We begin with an antibody Fv, modelled against a lipocalin-like domain-containing protein from Flavobacterium. The target sequence may represent just one domain of that protein.

The target: MKNAKLLLGLFAAAAIFSSCSGDDDAGSSTSAPLEGKWFYSKSGIAASGQEVLLDYDEHQSGCSKDYVEFVAGGVFNDVDYYTSECAFTNDASTWTRSGNTITIGTGANAEIATIVVLDNSTLKITSTDEEMPGAQFVSVYTRQ

The starting design: VH: QITLKESGPTLVKPTQTLTLTCTVSGFSLTSFDVHWIRQPPGKALEWLGVIWSDGDKHYNAAFMSRLTITKDNSKNQVVLTMNNMDPVDTATYYCARKTRIGRYFKYWGQGTLVTVSS VL: DIQMTQSPSSLSASVGDRVTITCKASQDILPNLAWYQQKPGKAPKLLIYDAIFLHTGVPDRFSGSGYGTDFTFTISSLQPEDIATYFCQQNKSRTPTFGQGTKLEIK

A model of the two together, with the target as the first chain:
């Protein structure tokens, strides 16, 4: 169940159908710092005007929450705690940003995501897959 | 254009070893995983295993004692080897690839029917 | 392993009919289910992913629903080109498993 190769992996959780139109008070602010840790919160798919987000339920009890990290200078960390003794993996890569576009890694395996929300508490990003046109893959992270 | 094509023998005798080759085009084996899936005549598809882009493998427990998947990235080839074939292994064998982000098989080879009979 | 039980195993219907096919998982798979169409002698074609989303180019007469263990696939108005076998696939576990299929024929 560790799909650390993609920023926007789908998580196991209870299905929740929602519209996000009421939850973004400040609009789509993208001026907060991207750098630092962002803890896994939700992921899902948006298509045909609907968005299905599932809560991330793989945080290891008694350990730090799983997170991604944008380190100043271009290091990207994706950290997953997977045992009760808090053993973890780190799928390290690089990152760059141009406007609202984040690129993780380089070359043919690079992942490209669009920032939809970036404020002091929430990072919401989307990506597309040319092989699944019309679908947007959504990930939501929190600062904690 | 993304394609996968299975090749190999269509008739195998019981106890023999089956070797099938999946030749891929339109994508790199260093970027995508390739799966083997079979379908006995008139029955459900059975997932056999995967070779990941990094060369790691995962096999269905029901077959792991006699199944090997290997690849040659530069030749665009993924090879299935299955030992000790039995008539119940008669099936159409497919190689398949998922979408980059999704978890579902979008790209399939045409399949090759392998008959196991004495 | 997660067992996928599909029903009915075969079905005959007229053009214009509503067709319903079900899959039941032996344990909770959330929405991690796909539906495929397979025509004779051909590889499967993905129709629906994550239980409800139509794959690109799939006509809107096809739909899916369900969560947990009980899932439904519907063709709202059967067309002649819909003759095929349809089956579901779970991808909740590391070993994907498939329903045995429903062979759909037109009267």
């Amino acid at each position: 169940m560790k799909n650390a190769k993609l920023l926007l992996g789908l998580f196991a959780a209870a299905a929740i159908f929602s519209s996000c139109s009421g939850d973004d008070d400040a609009g789509s602010s993208t001026s907060a710092p991207l750098e630092g840790k962002w803890f896994y919160s939700k992921s899902g798919i948006a298509a045909s005007g609907q968005e299905v987000l599932l809560d991330y339920d793989e945080h290891q009890s008694g350990c730090s929450k799983d997170y991604v990290e944008f380190v100043a200078g271009g290091v990207f960390n994706d950290v997953d705690y997977y045992t009760s003794e808090c053993a973890f993996t780190n799928d390290a890569s690089t990152w760059t940003r141009s406007g609202n576009t984040i690129t993780i890694g380089t070359g043919a395996n690079a992942e490209i995501a669009t920032i939809v929300v970036l404020d002091n508490s929430t990072l919401k990003i989307t990506s597309t897959d040319e092989e699944m046109p019309g679908a947007q893959f959504v990930s939501v992270y929190t600062r904690q | 254009q993304i394609t996968l094509k299975e090749s190999g023998p269509t008739l195998v005798k019981p106890t023999q070893t089956l070797t099938l080759t999946c030749t891929v085009s339109g994508f790199s084996l260093t970027s995508f995983d390739v799966h083997w899936i079979r379908q006995p005549p008139g029955k459900a598809l059975e997932w056999l295993g995967v070779i990941w882009s990094d060369g790691d493998k995962h096999y269905n427990a029901a077959f792991m004692s006699r199944l090997t998947i290997t690849k040659d990235n530069s030749k665009n080839q993924v090879v299935l080897t299955m030992n000790n074939m039995d008539p119940v292994d008669t099936a159409t064998y497919y190689c398949a690839r998922k979408t980059r982000i999704g978890r579902y098989f979008k790209y399939w080879g045409q399949g090759t029917l392998v008959t196991v009979s004495s | 392993d997660i067992q996928m039980t599909q029903s009915p195993s075969s079905l005959s219907a007229s053009v214009g009919d509503r067709v319903t096919i079900t899959c039941k998982a032996s344990q909770d798979i959330l929405p991690n289910l796909a539906w495929y169409q397979q025509k004779p002698g051909k590889a499967p074609k993905l129709l629906i992913y994550d239980a409800i989303f139509l794959h690109t180019g799939v006509p809107d007469r096809f739909s899916g629903s369900g969560y947990g263990t009980d899932f439904t696939f519907t063709i709202s108005s059967l067309q002649p080109e819909d003759i095929a076998t349809y089956f579901c696939q779970q991808n909740k576990s590391r070993t994907p498993t498939f329903g045995q299929g429903t062979k759909l024929e037109i009267k």

Nobody measured binding here; every structure and outcome came from a computational prediction. HC and LC mark the antibody's heavy and light chains, and residues without either label belong to the target. Numbering runs sequentially along each chain rather than following an antibody scheme.

Let's look at how the starting design sat. Its CDR-H3 lay against the target loop containing D129, E131 and M132. HC R97 formed a salt bridge with E131, and HC T99, HC K106 and HC Y107 gathered around the same glutamate. HC R100 hydrogen-bonded to the backbone of A108, N109 and A110, while its own backbone bonded to D129 and E131. Next door, HC I101 rested against D129 and F137.

The light chain covered a greasier surface. LC F53 lay on the strand residues I45, A47 and V52, LC Y49 spanned I45 and M132, and LC P31 met L54. Each step tried one or more mutations on the working design, meaning the highest-ranked design up to that point.

## Step 1: HC W52Y

With HC W52Y, in CDR-H2, the design ranked about level with the start. The tryptophan had made no consistent contact with the target, whereas the smaller tyrosine leaned on K2. The antibody also shifted, so that HC R100 lost its hydrogen bonds to N109 and A110, and LC K92 left A12. The gain and the losses may have offset each other. The mutation was not kept.

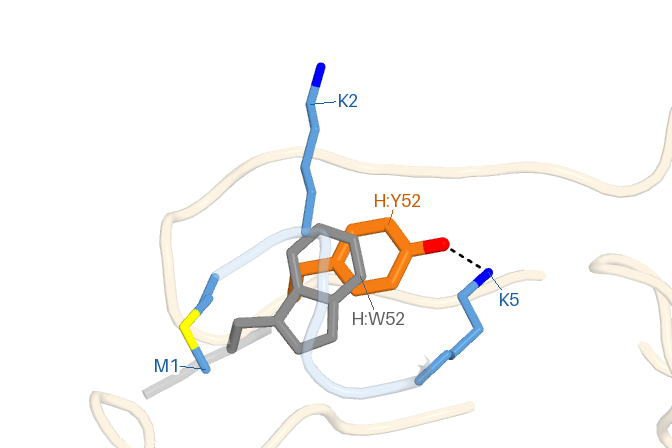
HC W52Y near target M1, K2 and K5, with the old side chain in gray, the new one in orange and the target's residues in blue. Only one of the repeated predictions is pictured each time, with dashes for its possible hydrogen bonds; the text counts only contacts that most of the models share.

## Step 2: HC T99N/Y107E

The CDR-H3 pair HC T99N/Y107E ranked far lower and was dropped. The threonine had rested against E131 and M132, and the tyrosine against E131. The variant could not be placed reliably, so we have no new contacts to read. A glutamate beside E131 might be repelled, and asparagine is a more polar neighbour for methionine, but we cannot assign the loss to either mutation alone.

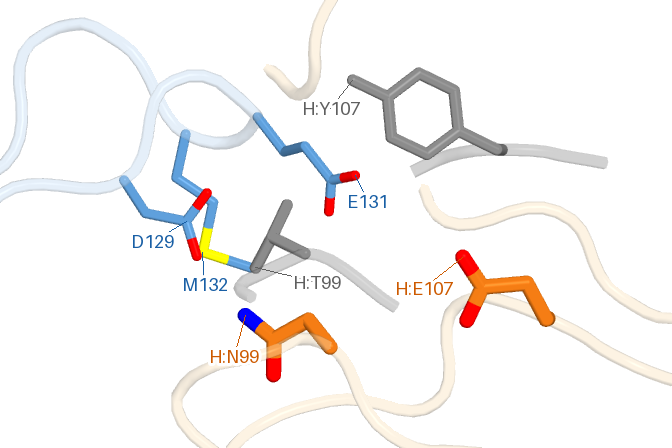
HC T99N/Y107E with target D129, E131 and M132.

## Step 3: HC R100Y

HC R100Y, also in CDR-H3, ranked far below the start. The arginine had reached the backbone of A108, N109 and A110, and with tyrosine the prediction settled on no dependable arrangement. Arginine is flexible and donates hydrogen bonds readily, so perhaps the bulky, rigid phenol could not fit the same space. The start remained the working design.

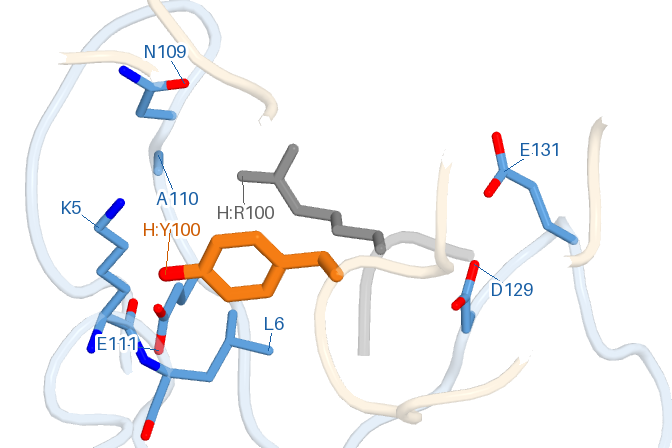
HC R100Y laid onto the earlier design's pose, with target residues including L6, N109, A110, D129 and E131.

## Step 4: HC R97N/T99W

Combining HC R97N/T99W gave a variant that ranked lower, and it was set aside. Its position on the target was uncertain, so consider what had been there. HC R97 had supplied the salt bridge to E131, which a short, neutral asparagine cannot form. HC T99 had fitted against E131 and M132, where tryptophan might be too large. Either could account for the result.

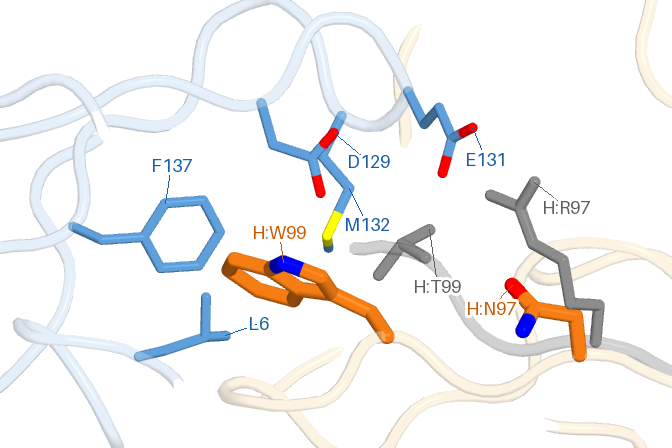
HC R97N/T99W superimposed on the earlier design's pose, beside target D129, E131, M132 and F137.

## Step 5: LC T56L

Over in CDR-L2, LC T56L left the ranking essentially unchanged. Threonine had both touched P133 and hydrogen-bonded to its backbone. Leucine, having no hydroxyl, kept only the nonpolar contact. The antibody moved as well, parting HC R100 from A110 and LC K92 from A12. The bond to P133 therefore seemed dispensable, but leucine offered no advantage and threonine stayed.

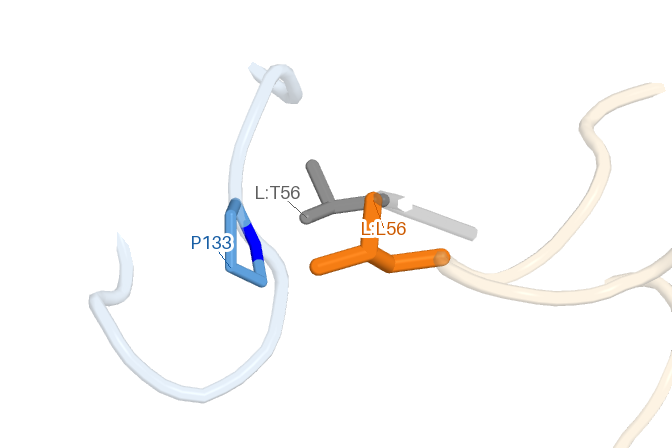
LC T56L beside target P133.

## Step 6: HC R100S/I101L

Back in CDR-H3, HC R100S/I101L ranked lower and was not adopted. No trustworthy placement emerged for it. Serine is probably too short to reach the backbone that the arginine had engaged. Leucine keeps the hydrophobic character of isoleucine but branches at a different carbon, which could have altered the fit against D129 and F137. This step did not separate those possibilities.

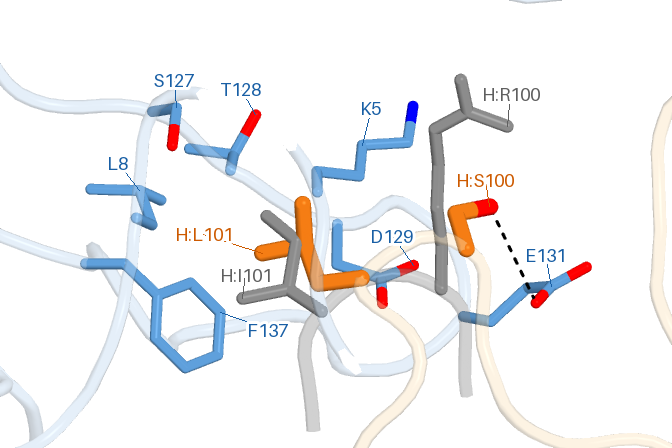
HC R100S/I101L among target S127, T128, D129, E131 and F137.

## Step 7: LC F53I/T56Y

The CDR-L2 mutations LC F53I/T56Y ranked far lower, leaving the working design as it was. The phenylalanine had covered I45, A47 and V52, and the threonine had met P133. The new contacts could not be established. Isoleucine may have covered those strands less well than a flat ring, or tyrosine may have crowded the proline. Losing the threonine's hydrogen bond seems an unlikely explanation by itself, since step 5 had tolerated that.

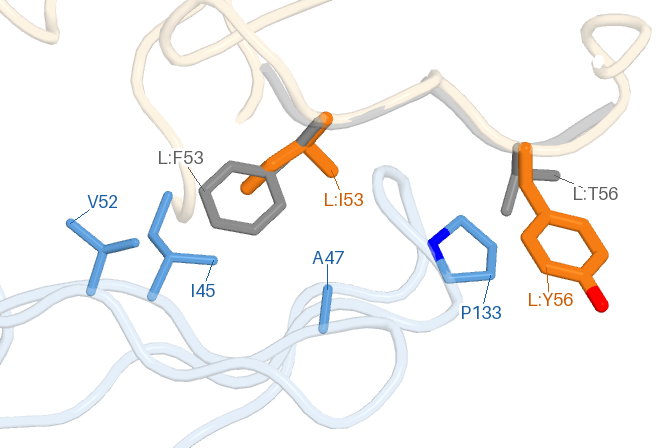
LC F53I/T56Y overlaid on the earlier design's pose, with target I45, A47, V52 and P133.

## Step 8: LC N32L

In CDR-L1, LC N32L ranked far higher and became the working design. The asparagine had found no lasting partner on the target, while leucine settled against the strand residue L54. Elsewhere, HC R100 traded its hydrogen bonds to N109 and A110 for a salt bridge with E111, and LC D50 came away from I45.

Here we can credit a single mutation. The likely reason is that a polar amide has little to offer a hydrophobic neighbour, whereas one leucine against another shields both from water.

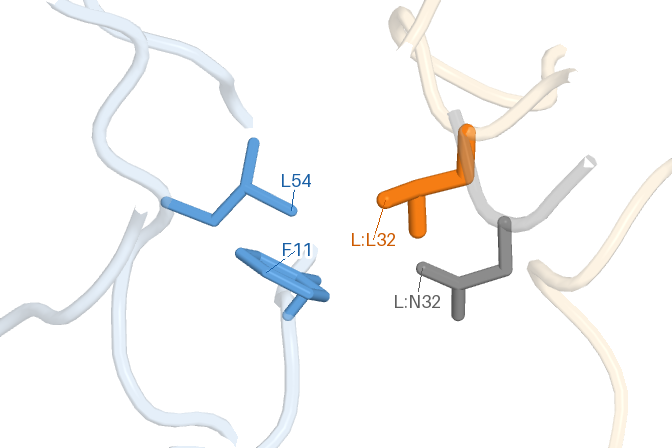
LC N32L with target F11 and L54.

## Step 9: HC W52M/D56Q

On this new background, HC W52M/D56Q ranked about the same and was not carried forward. In the working design, both CDR-H2 residues had engaged K2, the tryptophan by lying against it and the aspartate through a salt bridge. Neither methionine nor glutamine held a regular contact. Giving up those interactions at no evident cost suggests that K2, at the tip of the target chain, contributed little.

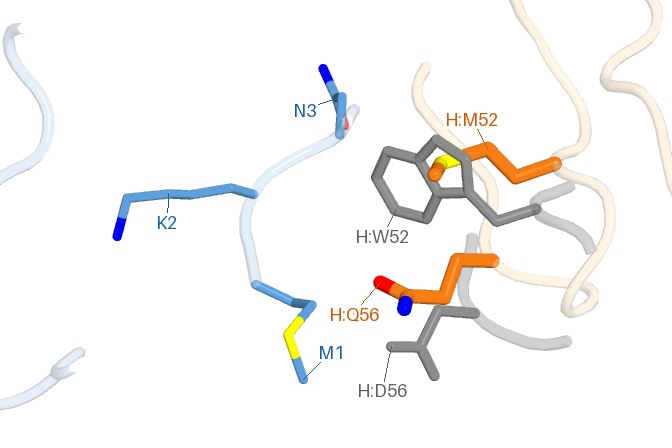
HC W52M/D56Q near target M1, K2 and N3.

## Step 10: HC G102I/K106L

HC G102I/K106L, both in CDR-H3, ranked higher, and the pair joined LC N32L in the working design. The glycine had only grazed M132 and F137, while isoleucine brought a side chain to bear on M132. The lysine had hydrogen-bonded to the backbone of E131, whereas leucine merely brushed E131 and M132.

The antibody also repositioned. HC I101 gained contact with I45 and M132, and HC R103 bonded to the backbone of F11. In exchange, HC R100 lost its salt bridge to E111 and its backbone bond to E131, and LC Y49 left I45. Better burial of M132 plausibly outweighed the polar losses, although neither mutation was tested alone.

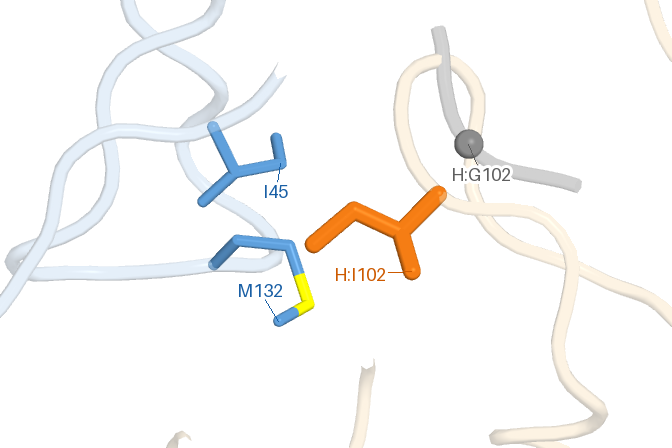
HC G102I with target I45 and M132.

## Step 11: HC R97W/LC Y49D

Changing both chains with HC R97W/LC Y49D sent the ranking far lower, and neither mutation was kept. The arginine had paired with E131, and the tyrosine, a framework residue bordering CDR-L2, had lain against M132. With no credible geometry for the variant, we can only reason from chemistry. Tryptophan removed the glutamate's charged partner, and aspartate put a negative charge where a ring had covered a nonpolar side chain. Either or both may have done the damage.

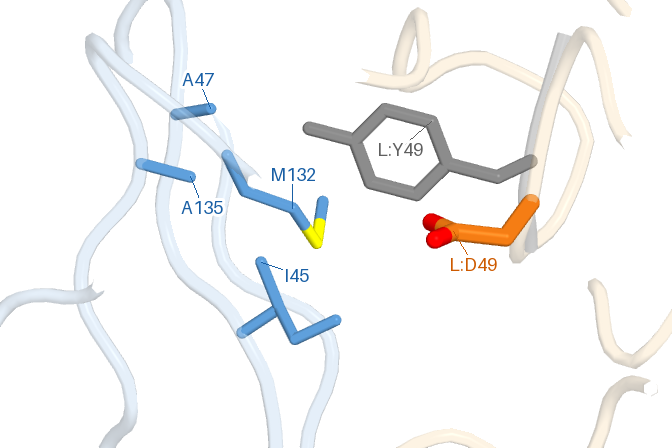
LC Y49D with target I45, A47, M132 and A135.

## Step 12: HC R100S/LC F53Y

The variant carrying HC R100S/LC F53Y ranked far below the working design and was discarded. By now the arginine lay against L6, and serine instead bonded to D129 through both backbone and side chain. On the light chain, tyrosine kept the phenylalanine's contacts with I45 and A47 and added a hydrogen bond to the I45 backbone, but lost Q50 and V52.

As the antibody shifted, LC L30 picked up A12, while HC I101 left I45 and HC R103 let go of F11. Notice that new hydrogen bonds did not rescue this variant. The lost nonpolar packing may have mattered more, though we cannot say which mutation was responsible.

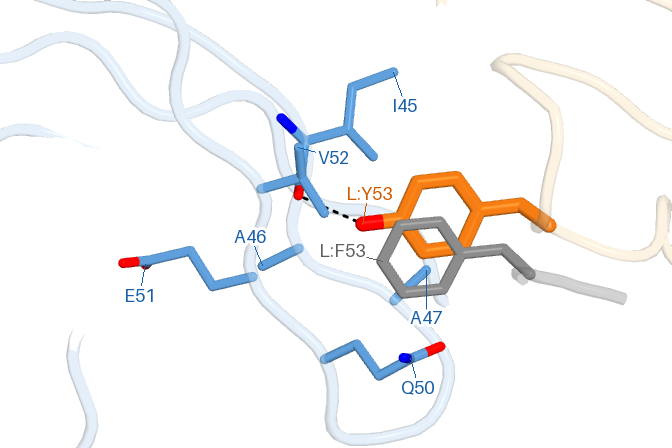
LC F53Y alongside target I45, A47, Q50 and V52.

## Step 13: HC R100H

HC R100H ranked roughly even with the working design, which kept its arginine. Histidine gave up the contact with L6 and bonded through its backbone to D129, while HC R103 lost its hold on F11. Arginine was thus replaceable on this background. Histidine may have fitted more easily than the larger tyrosine of step 3, but that mutation was made on the starting design, so the comparison is loose.

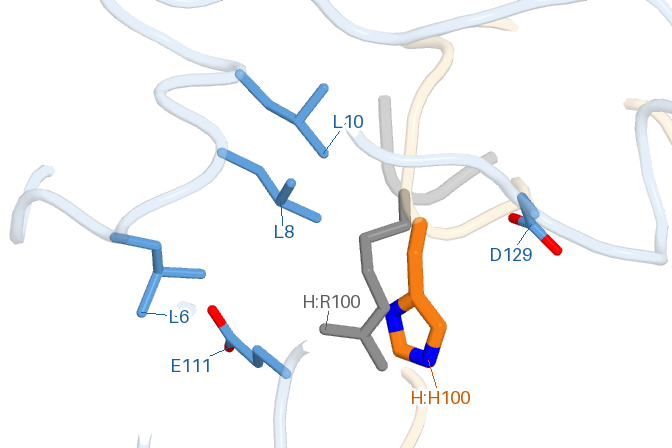
HC R100H with target L6, L8, L10, E111 and D129.

## Step 14: LC K92I

In CDR-L3, LC K92I made no real difference to the ranking and was left out. The lysine had only skimmed A13, and isoleucine found no stable contact. Packing between HC R103 and F11, and between LC Y67 and F17, also lapsed. A hydrophobic side chain apparently earned nothing at this edge, where it had no surface to settle on.

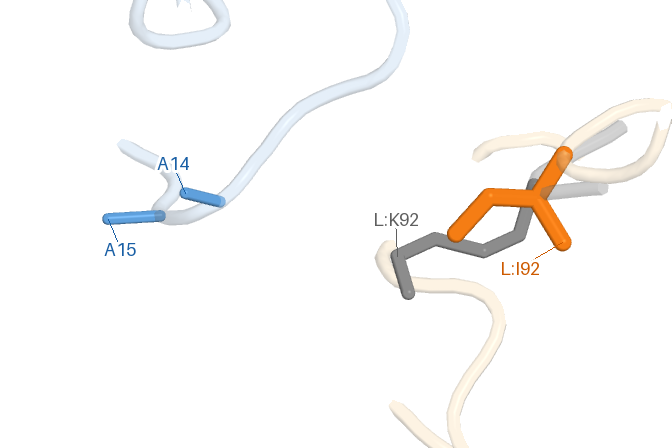
LC K92I near target A14 and A15.

## Step 15: LC Y49R

The framework mutation LC Y49R ranked far lower, so the tyrosine stayed. Its ring had rested on M132, and with arginine the complex could not be modelled with confidence. Unlike step 11, this step isolated the position. Both charged replacements appeared in poorly ranked variants, which fits the idea that M132 needed an uncharged, probably aromatic, neighbour here.

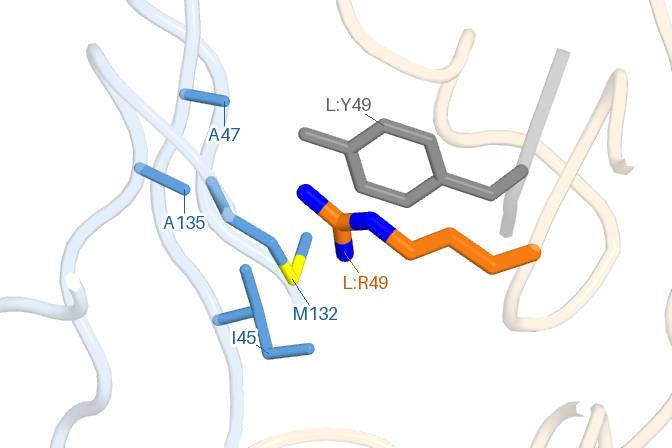
LC Y49R beside target I45, A47, M132 and A135.

## What the predictions favored

The best design overall carried LC N32L and HC G102I/K106L. It ranked far higher than the start, and its interface was predicted with moderate confidence.

Its sequence: VH: QITLKESGPTLVKPTQTLTLTCTVSGFSLTSFDVHWIRQPPGKALEWLGVIWSDGDKHYNAAFMSRLTITKDNSKNQVVLTMNNMDPVDTATYYCARKTRIIRYFLYWGQGTLVTVSS VL: DIQMTQSPSSLSASVGDRVTITCKASQDILPLLAWYQQKPGKAPKLLIYDAIFLHTGVPDRFSGSGYGTDFTFTISSLQPEDIATYFCQQNKSRTPTFGQGTKLEIK

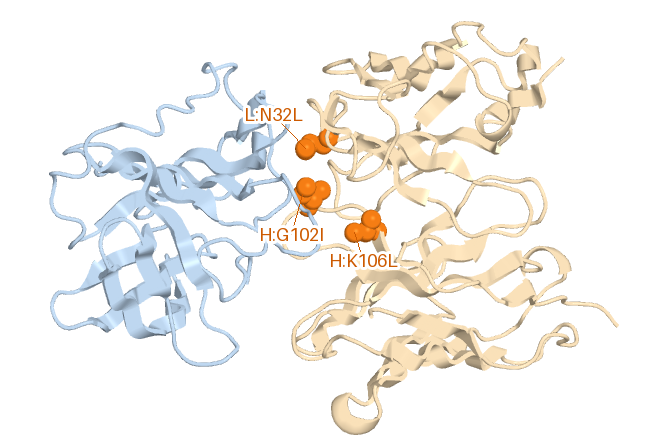
The whole final complex, with the target in pale blue, the antibody in pale orange and the side chains that differ from the start as orange spheres.

So what did this target want from a binder? Above all, the predictions favored nonpolar cover for M132 and the neighbouring strands. On the strands, that meant leucine at LC 32 beside LC P31 against L54, and phenylalanine at LC 53 across I45, A47, Q50 and V52. Around M132, it meant the ring of LC Y49 and hydrophobic side chains at HC 101 and HC 102, supported by HC T99 and LC H55. They also favored a positive partner for E131 at HC 97, with HC Y107 alongside. Among these positions, the evidence was cleanest for LC 32 and LC 49, since the others were changed only in pairs or not at all.

There was more latitude at HC 52, HC 56 and LC 92, and room for leucine at LC 56 or, on the later background, histidine at HC 100. The predictions argued against a charge at LC 49 and against tyrosine at HC 100. More tentatively, they disfavored serine at HC 100, replacing LC F53, removing the salt bridge to E131 or setting an acid beside it, and trading well-fitted hydrophobic contact for extra hydrogen bonds.